Engineer: The target is a RelE/ParE family toxin from a type II toxin-antitoxin system of Dyadobacter. The site is mostly helical, with aromatic and aliphatic side chains among charged ones.

The target sequence is: MARINWSEEARQDLDTIFLRLNSESLSYSKKWINDVFSKIELLEKFPNMGRTVPETRLTSIREILVGKYRVIYNVAKNNVIEIMAIRHSLRPLSEF

The starting antibody Fv is: VH: EVQLVQSGAEVKKPGESLKISCKGSGYNFDYGAIGWVRQMPGKGLEWMGLIFIFLDFTEYSPSFQGQVTISADKSITTAYLQWSSLKASDTAMYYCARPRYPKSEGGDSWGQGTLVTVSS VL: DIVMTQTPLSSPVTLGQPASISCRSSQSLLDIDGVTLLSWLQQRPGQPPRLLIYEVSNRVSGVPDRFSGSGAGTDFTLKISRVEAEDVGVYYCMQTLTDPETFGGGTKVEIK

A model of the two together, with the target as the first chain:
Amino acid sequence: MARINWSEEARQDLDTIFLRLNSESLSYSKKWINDVFSKIELLEKFPNMGRTVPETRLTSIREILVGKYRVIYNVAKNNVIEIMAIRHSLRPLSEF
Amino acid sequence: EVQLVQSGAEVKKPGESLKISCKGSGYNFDYGAIGWVRQMPGKGLEWMGLIFIFLDFTEYSPSFQGQVTISADKSITTAYLQWSSLKASDTAMYYCARPRYPKSEGGDSWGQGTLVTVSS
Amino acid sequence: DIVMTQTPLSSPVTLGQPASISCRSSQSLLDIDGVTLLSWLQQRPGQPPRLLIYEVSNRVSGVPDRFSGSGAGTDFTLKISRVEAEDVGVYYCMQTLTDPETFGGGTKVEIK
Repeated sequence: MARINWSEEARQDLDTIFLRLNSESLSYSKKWINDVFSKIELLEKFPNMGRTVPETRLTSIREILVGKYRVIYNVAKNNVIEIMAIRHSLRPLSEF
Repeated sequence: EVQLVQSGAEVKKPGESLKISCKGSGYNFDYGAIGWVRQMPGKGLEWMGLIFIFLDFTEYSPSFQGQVTISADKSITTAYLQWSSLKASDTAMYYCARPRYPKSEGGDSWGQGTLVTVSS
Repeated sequence: DIVMTQTPLSSPVTLGQPASISCRSSQSLLDIDGVTLLSWLQQRPGQPPRLLIYEVSNRVSGVPDRFSGSGAGTDFTLKISRVEAEDVGVYYCMQTLTDPETFGGGTKVEIK
């Protein structure tokens, strides 16, 4: 199974998004965070389950959707998955 | 399999401090949450609070805010419930619980309970 | 706080007969995604609680078919179609929509 490594940016994105969602709906924020971790654990078994991100022109850069958010990750060498960033699905990657 | 193992029963006097533990195994502790539940003798269940381990984020029920501290140590996969100054009214059974995790095919997981007795 | 009210307080039942437990919430438990966040827990004598039913009617894997949950709005019911000796214990409803999460007062199921 692949090893998951969270970038500092991705950890900060997670915290910021969770707090925003929590201020709006406690039940939704809990559901959302659990969905994030559940899908991240699936990536350990299925590194390529996310779709490629065409804007990057790199087949190793992929994304999964959790609610309205994109979890951007890289399938790195040595069986490592790097969680790079979490972005709202309406935010273009050109700002990335 | 998921297991939550709590520290043993405690007999304390009013005013003493106490820290009880809940050690998790069989799952990714960092991605989990641990809640604490009080059950006073002969009474029902009371939600005390929750910690999301990865975020180091705690939420307390209002009646327990400022009365206890919930924390965790990821390096030893252990969550804690702590009092700075116990009262006789803190006499109860305390459970830790892991809420149902979407990836888990089972339900929730609960520790075996820690009986805390506070008497002069 | 959302108040959860259970009835009856005690339900003595003959083996093989049905039991029915009622839970009423002080407000709707419907979340933003249209899911009703009502759970049922079982606490057997001398044991920690365990989740039986989540989201009103979904049985946790391994929970016998004789347990069923139903309800809508603020009124919910747990039914045991044929009570067995192992079903003795206290049953709690619980809401997870708002903080603090709250439990009903419990209903003791016992064999008469």

Analyst: All structures and binding outcomes here are computed predictions, not assay measurements. H: and L: mark the binder's heavy and light chains, and unprefixed residues are the target's. Numbering is sequential along each chain. The template is the best design so far.

Engineer: H:Phe54 rests against Trp6, Arg11, Leu14 and Phe37, while H:Lys103 grazes Ser38 and Leu42. Does H:p.Phe54Leu + H:p.Lys103Gly reduce affinity?

Analyst: Yes, predicted affinity drops sharply, and no reliable pose emerges. Leucine may underfill the ring's space, though glycine could also loosen its loop.

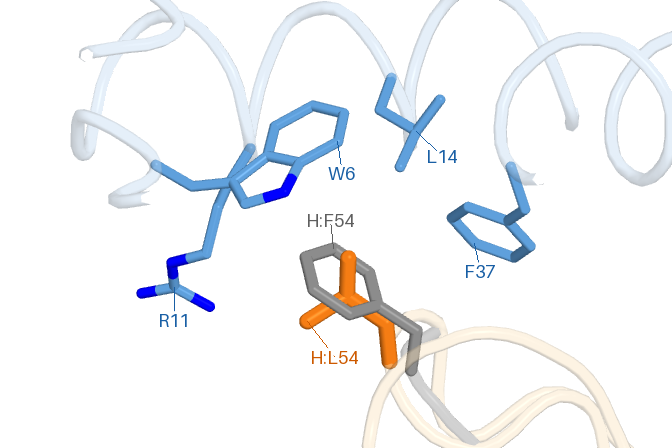
H:p.Phe54Leu, with the old side chain gray, the new one orange, and target Trp6, Arg11, Leu14 and Phe37 blue. In every panel, a dashed line is a polar contact in that particular model; the discussion ignores those that don't recur across predictions.

Engineer: How would H:p.Phe54Thr + L:p.Leu97Lys change the interaction? It replaces the same ring and a leucine that brushes Leu26 and Ser27.

Analyst: It would greatly weaken predicted binding, leaving the placement uncertain. Small, polar threonine probably suits the ring's largely hydrophobic surroundings poorly.

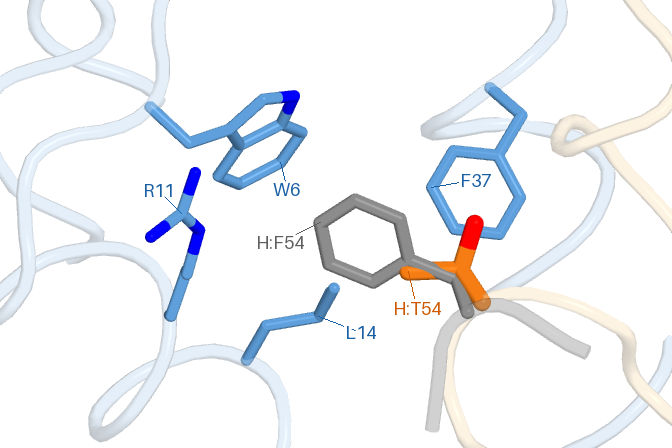
H:p.Phe54Thr beside target Trp6, Arg11, Leu14 and Phe37.

Engineer: H:Lys103 hardly reaches the target, and L:Asp99 lies against Leu26. Does H:p.Lys103Asp + L:p.Asp99Asn give better affinity than the template?

Analyst: No, predicted affinity is about equal, so the template stays. L:Asn99 keeps Leu26, H:Asp103 sits near the like-charged Asp35, and L:Asp33 loses its packing against Tyr28. Neither original charge seems essential.

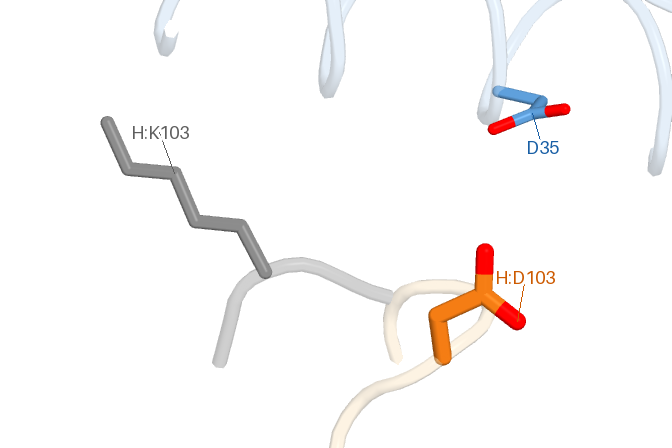
H:p.Lys103Asp near target Asp35, with the old binder overlaid on the new pose.

Engineer: What would you expect from H:p.Phe54Leu + L:p.Val56Ala? It changes the ring beside Trp6 and Phe37, and a valine with no stable contact.

Analyst: Probably much weaker binding, with no dependable pose predicted. Leucine at H:54 now fares badly with two different partners, which points toward the lost ring.

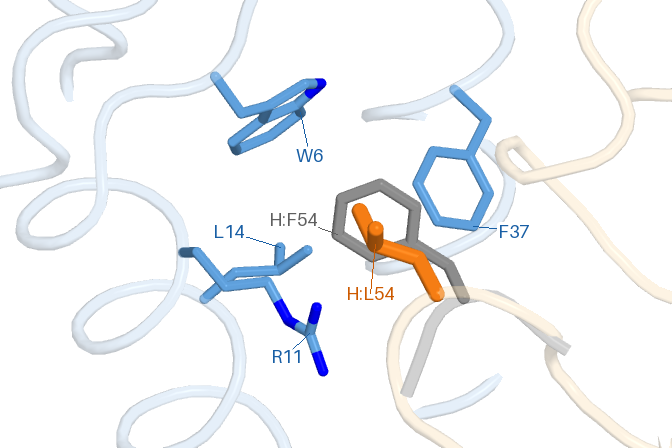
H:p.Phe54Leu among target Trp6, Arg11, Leu14 and Phe37.

Engineer: H:Leu55 touches Leu14, Asp15, Phe18 and Ile33, and L:Asp99 touches Leu26. Would H:p.Leu55Arg + L:p.Asp99Trp be preferred over the template?

Analyst: No, the template is predicted to bind better. H:Arg55 makes a salt bridge with Asp15 and touches Leu19, while L:Trp99 keeps Leu26 and adds a backbone hydrogen bond to Ser27. But the pose shifts, and H:Phe54 trades Trp6 and Arg11 for Phe18 and Ile33. The new bonds apparently cannot repay the disturbed packing.

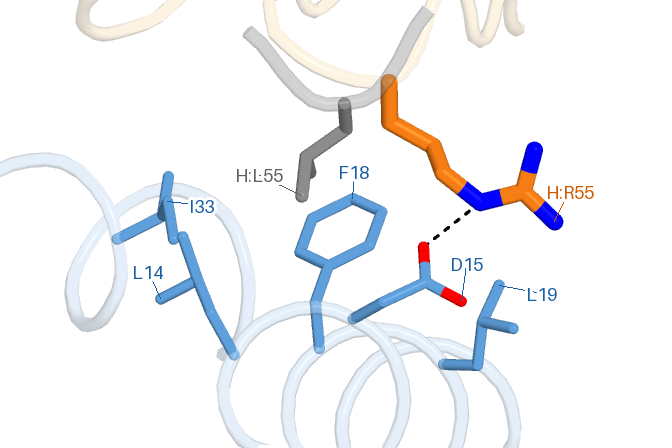
H:p.Leu55Arg with target Leu14, Asp15, Phe18, Leu19 and Ile33.

Engineer: H:Phe52 contacts Phe18, Lys30 and Ile33, and H:Phe57 covers Phe18 and Leu19. Does H:p.Phe52Ser + H:p.Phe57Arg help or hurt?

Analyst: It hurts predicted binding. H:Ser52 makes no lasting contact, while H:Arg57 keeps Leu19 and pairs with Asp15. Both let go of Phe18, which probably costs more than the salt bridge supplies.

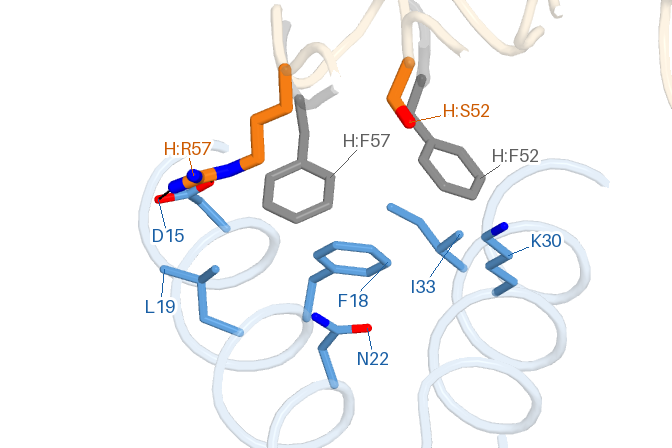
H:p.Phe52Ser + H:p.Phe57Arg with target Asp15, Phe18, Leu19, Lys30 and Ile33.

Engineer: H:p.Phe52Met + H:p.Phe54Leu replaces rings facing Phe18 and Trp6, respectively. Does it reduce affinity?

Analyst: Yes, computed affinity falls steeply, without a trustworthy pose. Both replacements are hydrophobic, so shape likely matters too, particularly at H:54.

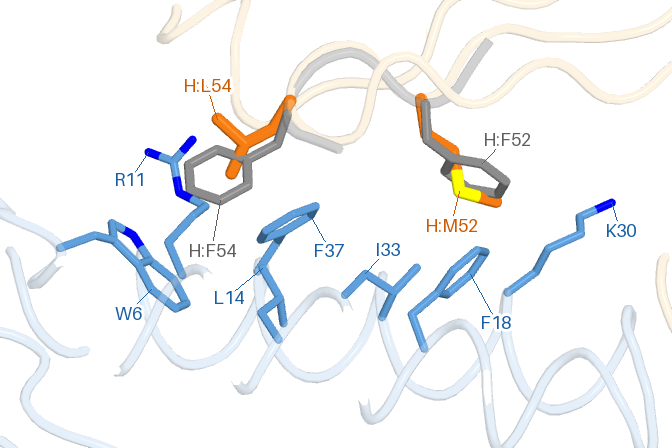
H:p.Phe52Met + H:p.Phe54Leu with target Trp6, Leu14, Phe18, Ile33 and Phe37.

Engineer: How would H:p.Phe52Ile + H:p.Phe57Tyr change the interaction? These are the two rings sharing Phe18.

Analyst: It would strengthen predicted binding, and this design becomes the template. H:Ile52 retains Phe18, while H:Tyr57 keeps Phe18 and Leu19 and hydrogen-bonds to Asn22. Adding a hydroxyl while preserving the ring plausibly helps, though either substitution could be responsible.

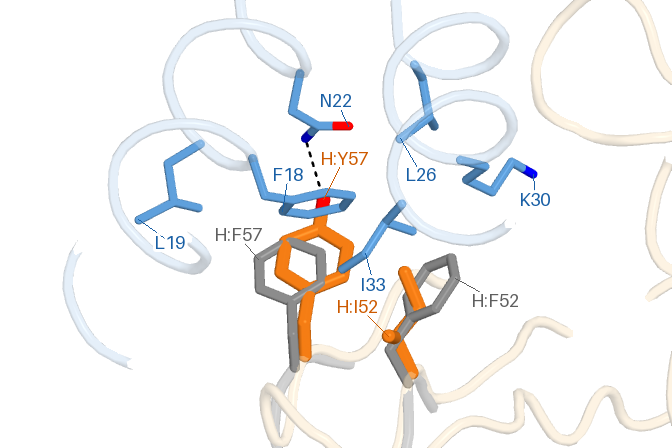
H:p.Phe52Ile + H:p.Phe57Tyr with target Phe18, Leu19, Asn22, Lys30 and Ile33.

Engineer: H:p.Tyr57Ile + H:p.Pro102Lys replaces that tyrosine and a proline now skimming Lys31 and Asn34. Does it give better affinity?

Analyst: No, predicted affinity is poorer. H:Ile57 still touches Phe18 and Leu19, and H:Lys102 forms a salt bridge with Glu41. Losing the Asn22 bond or the ring's broad surface may outweigh that gain.

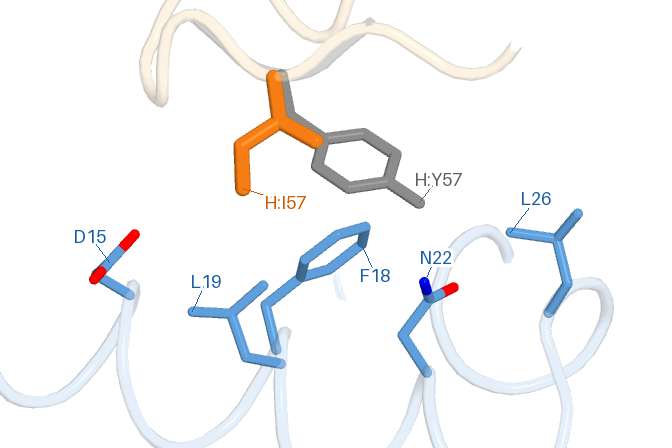
H:p.Tyr57Ile near target Phe18, Leu19 and Asn22.

Engineer: H:Tyr31 hydrogen-bonds to Trp6 and lies against Phe37, Ile40 and Glu41, while L:Asp99 meets Leu26. What would you expect from H:p.Tyr31Glu + L:p.Asp99Tyr?

Analyst: Probably far weaker binding, and the prediction settles on no clear pose. Glutamate removes the aromatic surface and may repel Glu41.

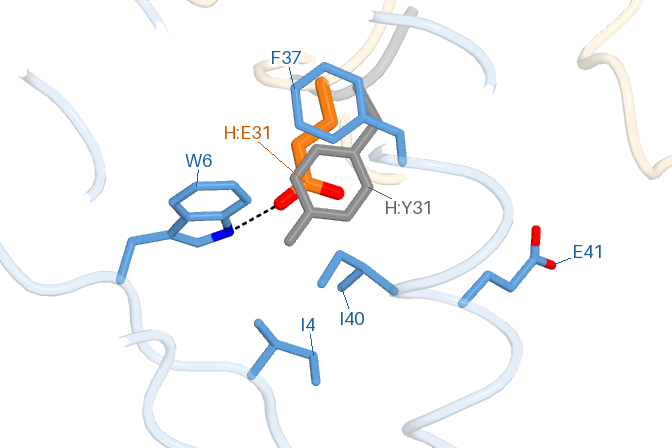
H:p.Tyr31Glu with target Ile4, Trp6, Phe37, Ile40 and Glu41.

Engineer: H:Tyr57 engages Phe18, Leu19 and Asn22, and H:Tyr101 leans on Asn34. Would H:p.Tyr57Pro + H:p.Tyr101Phe be preferred?

Analyst: No, the template has better modelled binding. H:Phe101 touches Lys30 and Asn34, and L:Leu37 reaches Ser27, but H:Pro57 holds no steady contact. That loss is the likely cause, and proline may also distort the backbone.

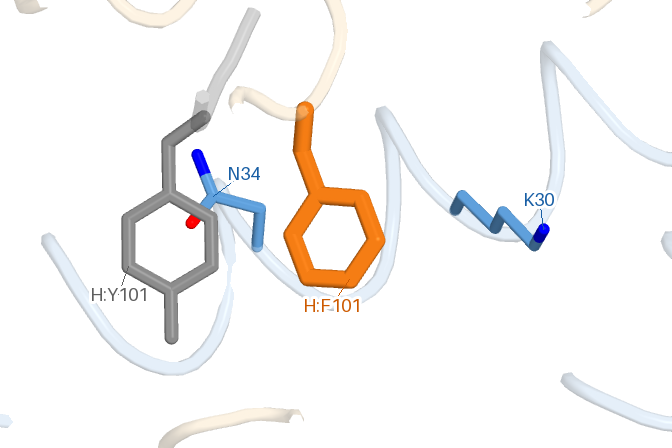
H:p.Tyr101Phe near target Lys30 and Asn34, with the old binder overlaid on the new pose.

Engineer: H:Tyr31 sits by Trp6 and Glu41, and L:Asp31 pairs with the target's Lys31. Does H:p.Tyr31Lys + L:p.Asp31Tyr help or hurt?

Analyst: It hurts predicted binding badly, leaving no credible pose. Both charges fare poorly at H:31, suggesting that tyrosine's packing and hydrogen bond matter, although removing the light-chain salt bridge may contribute.

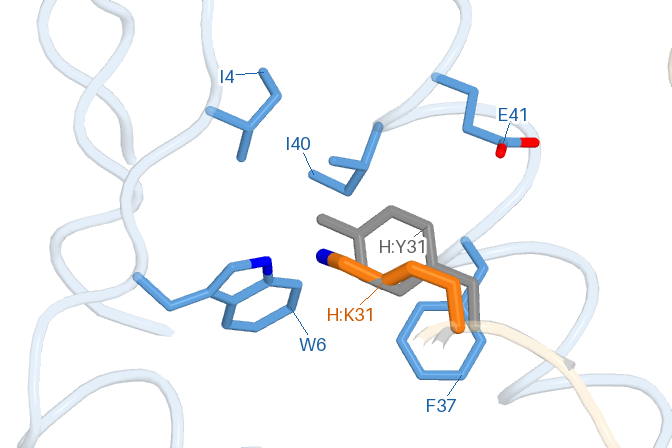
H:p.Tyr31Lys overlaid on the earlier pose, with target Trp6, Phe37, Ile40 and Glu41.

Engineer: H:Leu55 nestles among Leu14, Asp15, Phe18 and Ile33, and L:Asp33 pairs with Lys31. Does H:p.Leu55Asp + L:p.Asp33Glu reduce affinity?

Analyst: Yes, predicted affinity is far lower, and the pose is unresolved. Aspartate at H:55 would put a charge among hydrophobic residues and beside Asp15, a likelier problem than the conservative light-chain substitution.

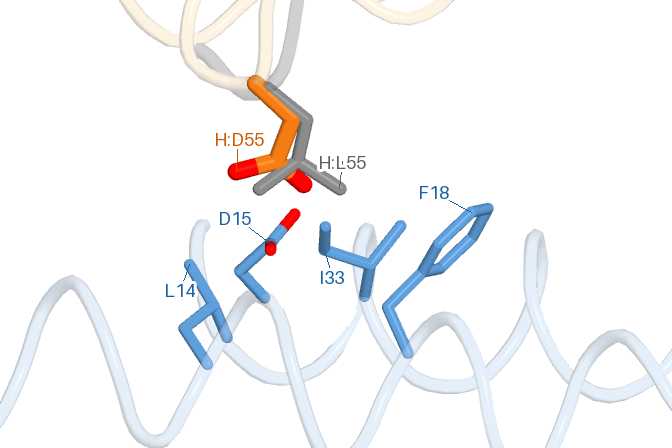
H:p.Leu55Asp overlaid on the earlier pose, with target Leu14, Asp15, Phe18 and Ile33.

Engineer: H:Ile52 touches Phe18, and L:Asp99 touches Leu26. How would H:p.Ile52Phe + L:p.Asp99Tyr change the interaction?

Analyst: It would weaken it, according to the prediction. H:Phe52 regains Lys30 and Ile33 alongside Phe18, and L:Tyr99 meets Leu26 and Lys30. These added contacts do not explain the decline.

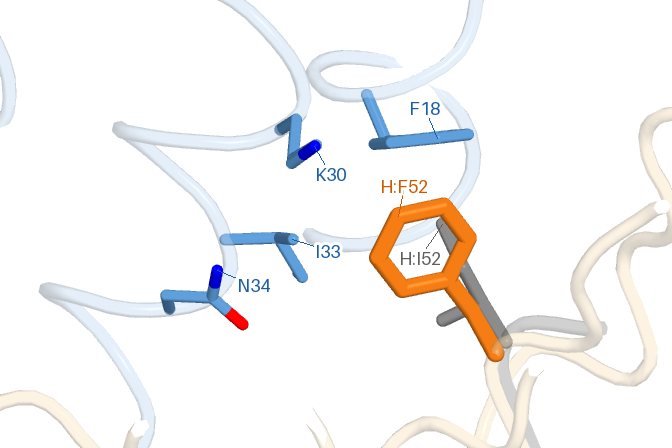
H:p.Ile52Phe with target Phe18, Lys30, Ile33 and Asn34.

Engineer: H:Arg100 has no stable target contact, and L:Asp33 pairs with Lys31. Does H:p.Arg100Leu + L:p.Asp33Glu give better affinity?

Analyst: Yes, predicted affinity is better, and both substitutions enter the template. L:Glu33 keeps the salt bridge and also lies against Tyr28, perhaps thanks to its longer reach. H:Leu100 still makes no lasting contact, so any contribution is probably indirect.

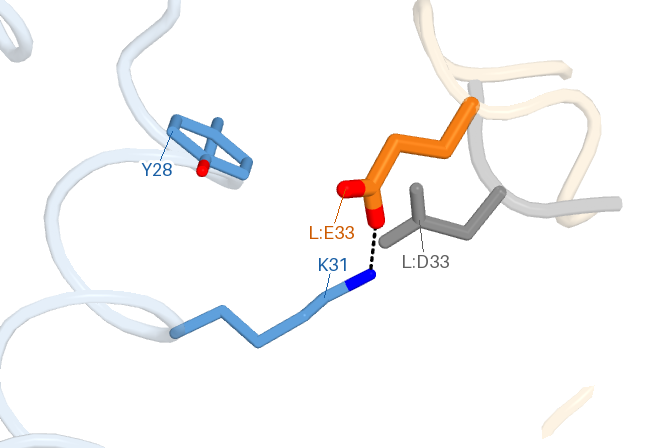
L:p.Asp33Glu beside target Tyr28 and Lys31.

Engineer: H:Pro102 now lacks a steady contact, and L:Asp99 still meets Leu26. What would you expect from H:p.Pro102Asn + L:p.Asp99Asn?

Analyst: Stronger binding is expected, making this the template. H:Asn102 hydrogen-bonds to Asn34 and L:Ile32 gains Ser25, though L:Asn99 only grazes Leu26 and L:Glu101 loses its salt bridge with Lys30. The new hydrogen bond is a plausible reason, but neither substitution appears alone.

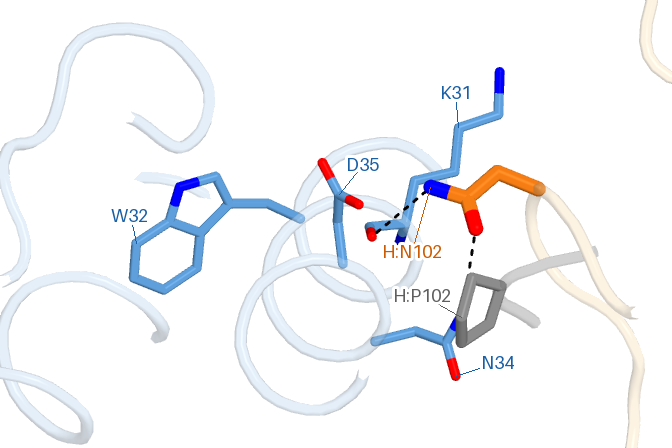
H:p.Pro102Asn near target Lys31, Trp32, Asn34 and Asp35, with the old binder overlaid on the new pose.

Engineer: Which design is best overall?

Analyst: The one carrying H:p.Phe52Ile + H:p.Phe57Tyr + H:p.Arg100Leu + H:p.Pro102Asn + L:p.Asp33Glu + L:p.Asp99Asn. It is predicted to bind far better than the start, with a confidently modelled interface.

Its sequence is: VH: EVQLVQSGAEVKKPGESLKISCKGSGYNFDYGAIGWVRQMPGKGLEWMGLIIIFLDYTEYSPSFQGQVTISADKSITTAYLQWSSLKASDTAMYYCARPLYNKSEGGDSWGQGTLVTVSS VL: DIVMTQTPLSSPVTLGQPASISCRSSQSLLDIEGVTLLSWLQQRPGQPPRLLIYEVSNRVSGVPDRFSGSGAGTDFTLKISRVEAEDVGVYYCMQTLTNPETFGGGTKVEIK

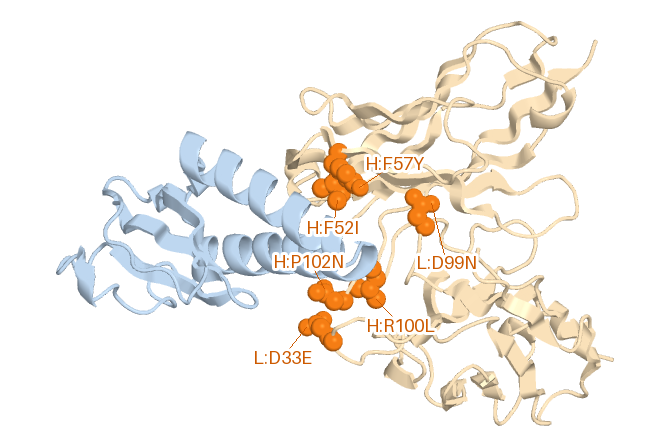
The final complex, with the target pale blue, the binder pale orange, and side chains differing from the start as orange spheres.

Engineer: What does this target want from a binder?

Analyst: The predictions favor a hydrophobic heavy-chain core: aromatic H:Tyr31 and H:Phe54 against Trp6 and Phe37, aliphatic H:Ile52 and H:Leu55 against Phe18 and Ile33, and H:Tyr57 covering Phe18 and Leu19 while bonding to Asn22. Around it, they favor an amide at H:102 for Asn34, and acidic side chains at H:59 for Lys30 and at L:31 and L:33 for Lys31.

Because the substitutions come in pairs, individual preferences remain inferences. Still, the predictions argue against shrinking H:Phe54, putting a charge at H:31 or H:55, removing the ring at H:57, or trading hydrophobic packing for a salt bridge.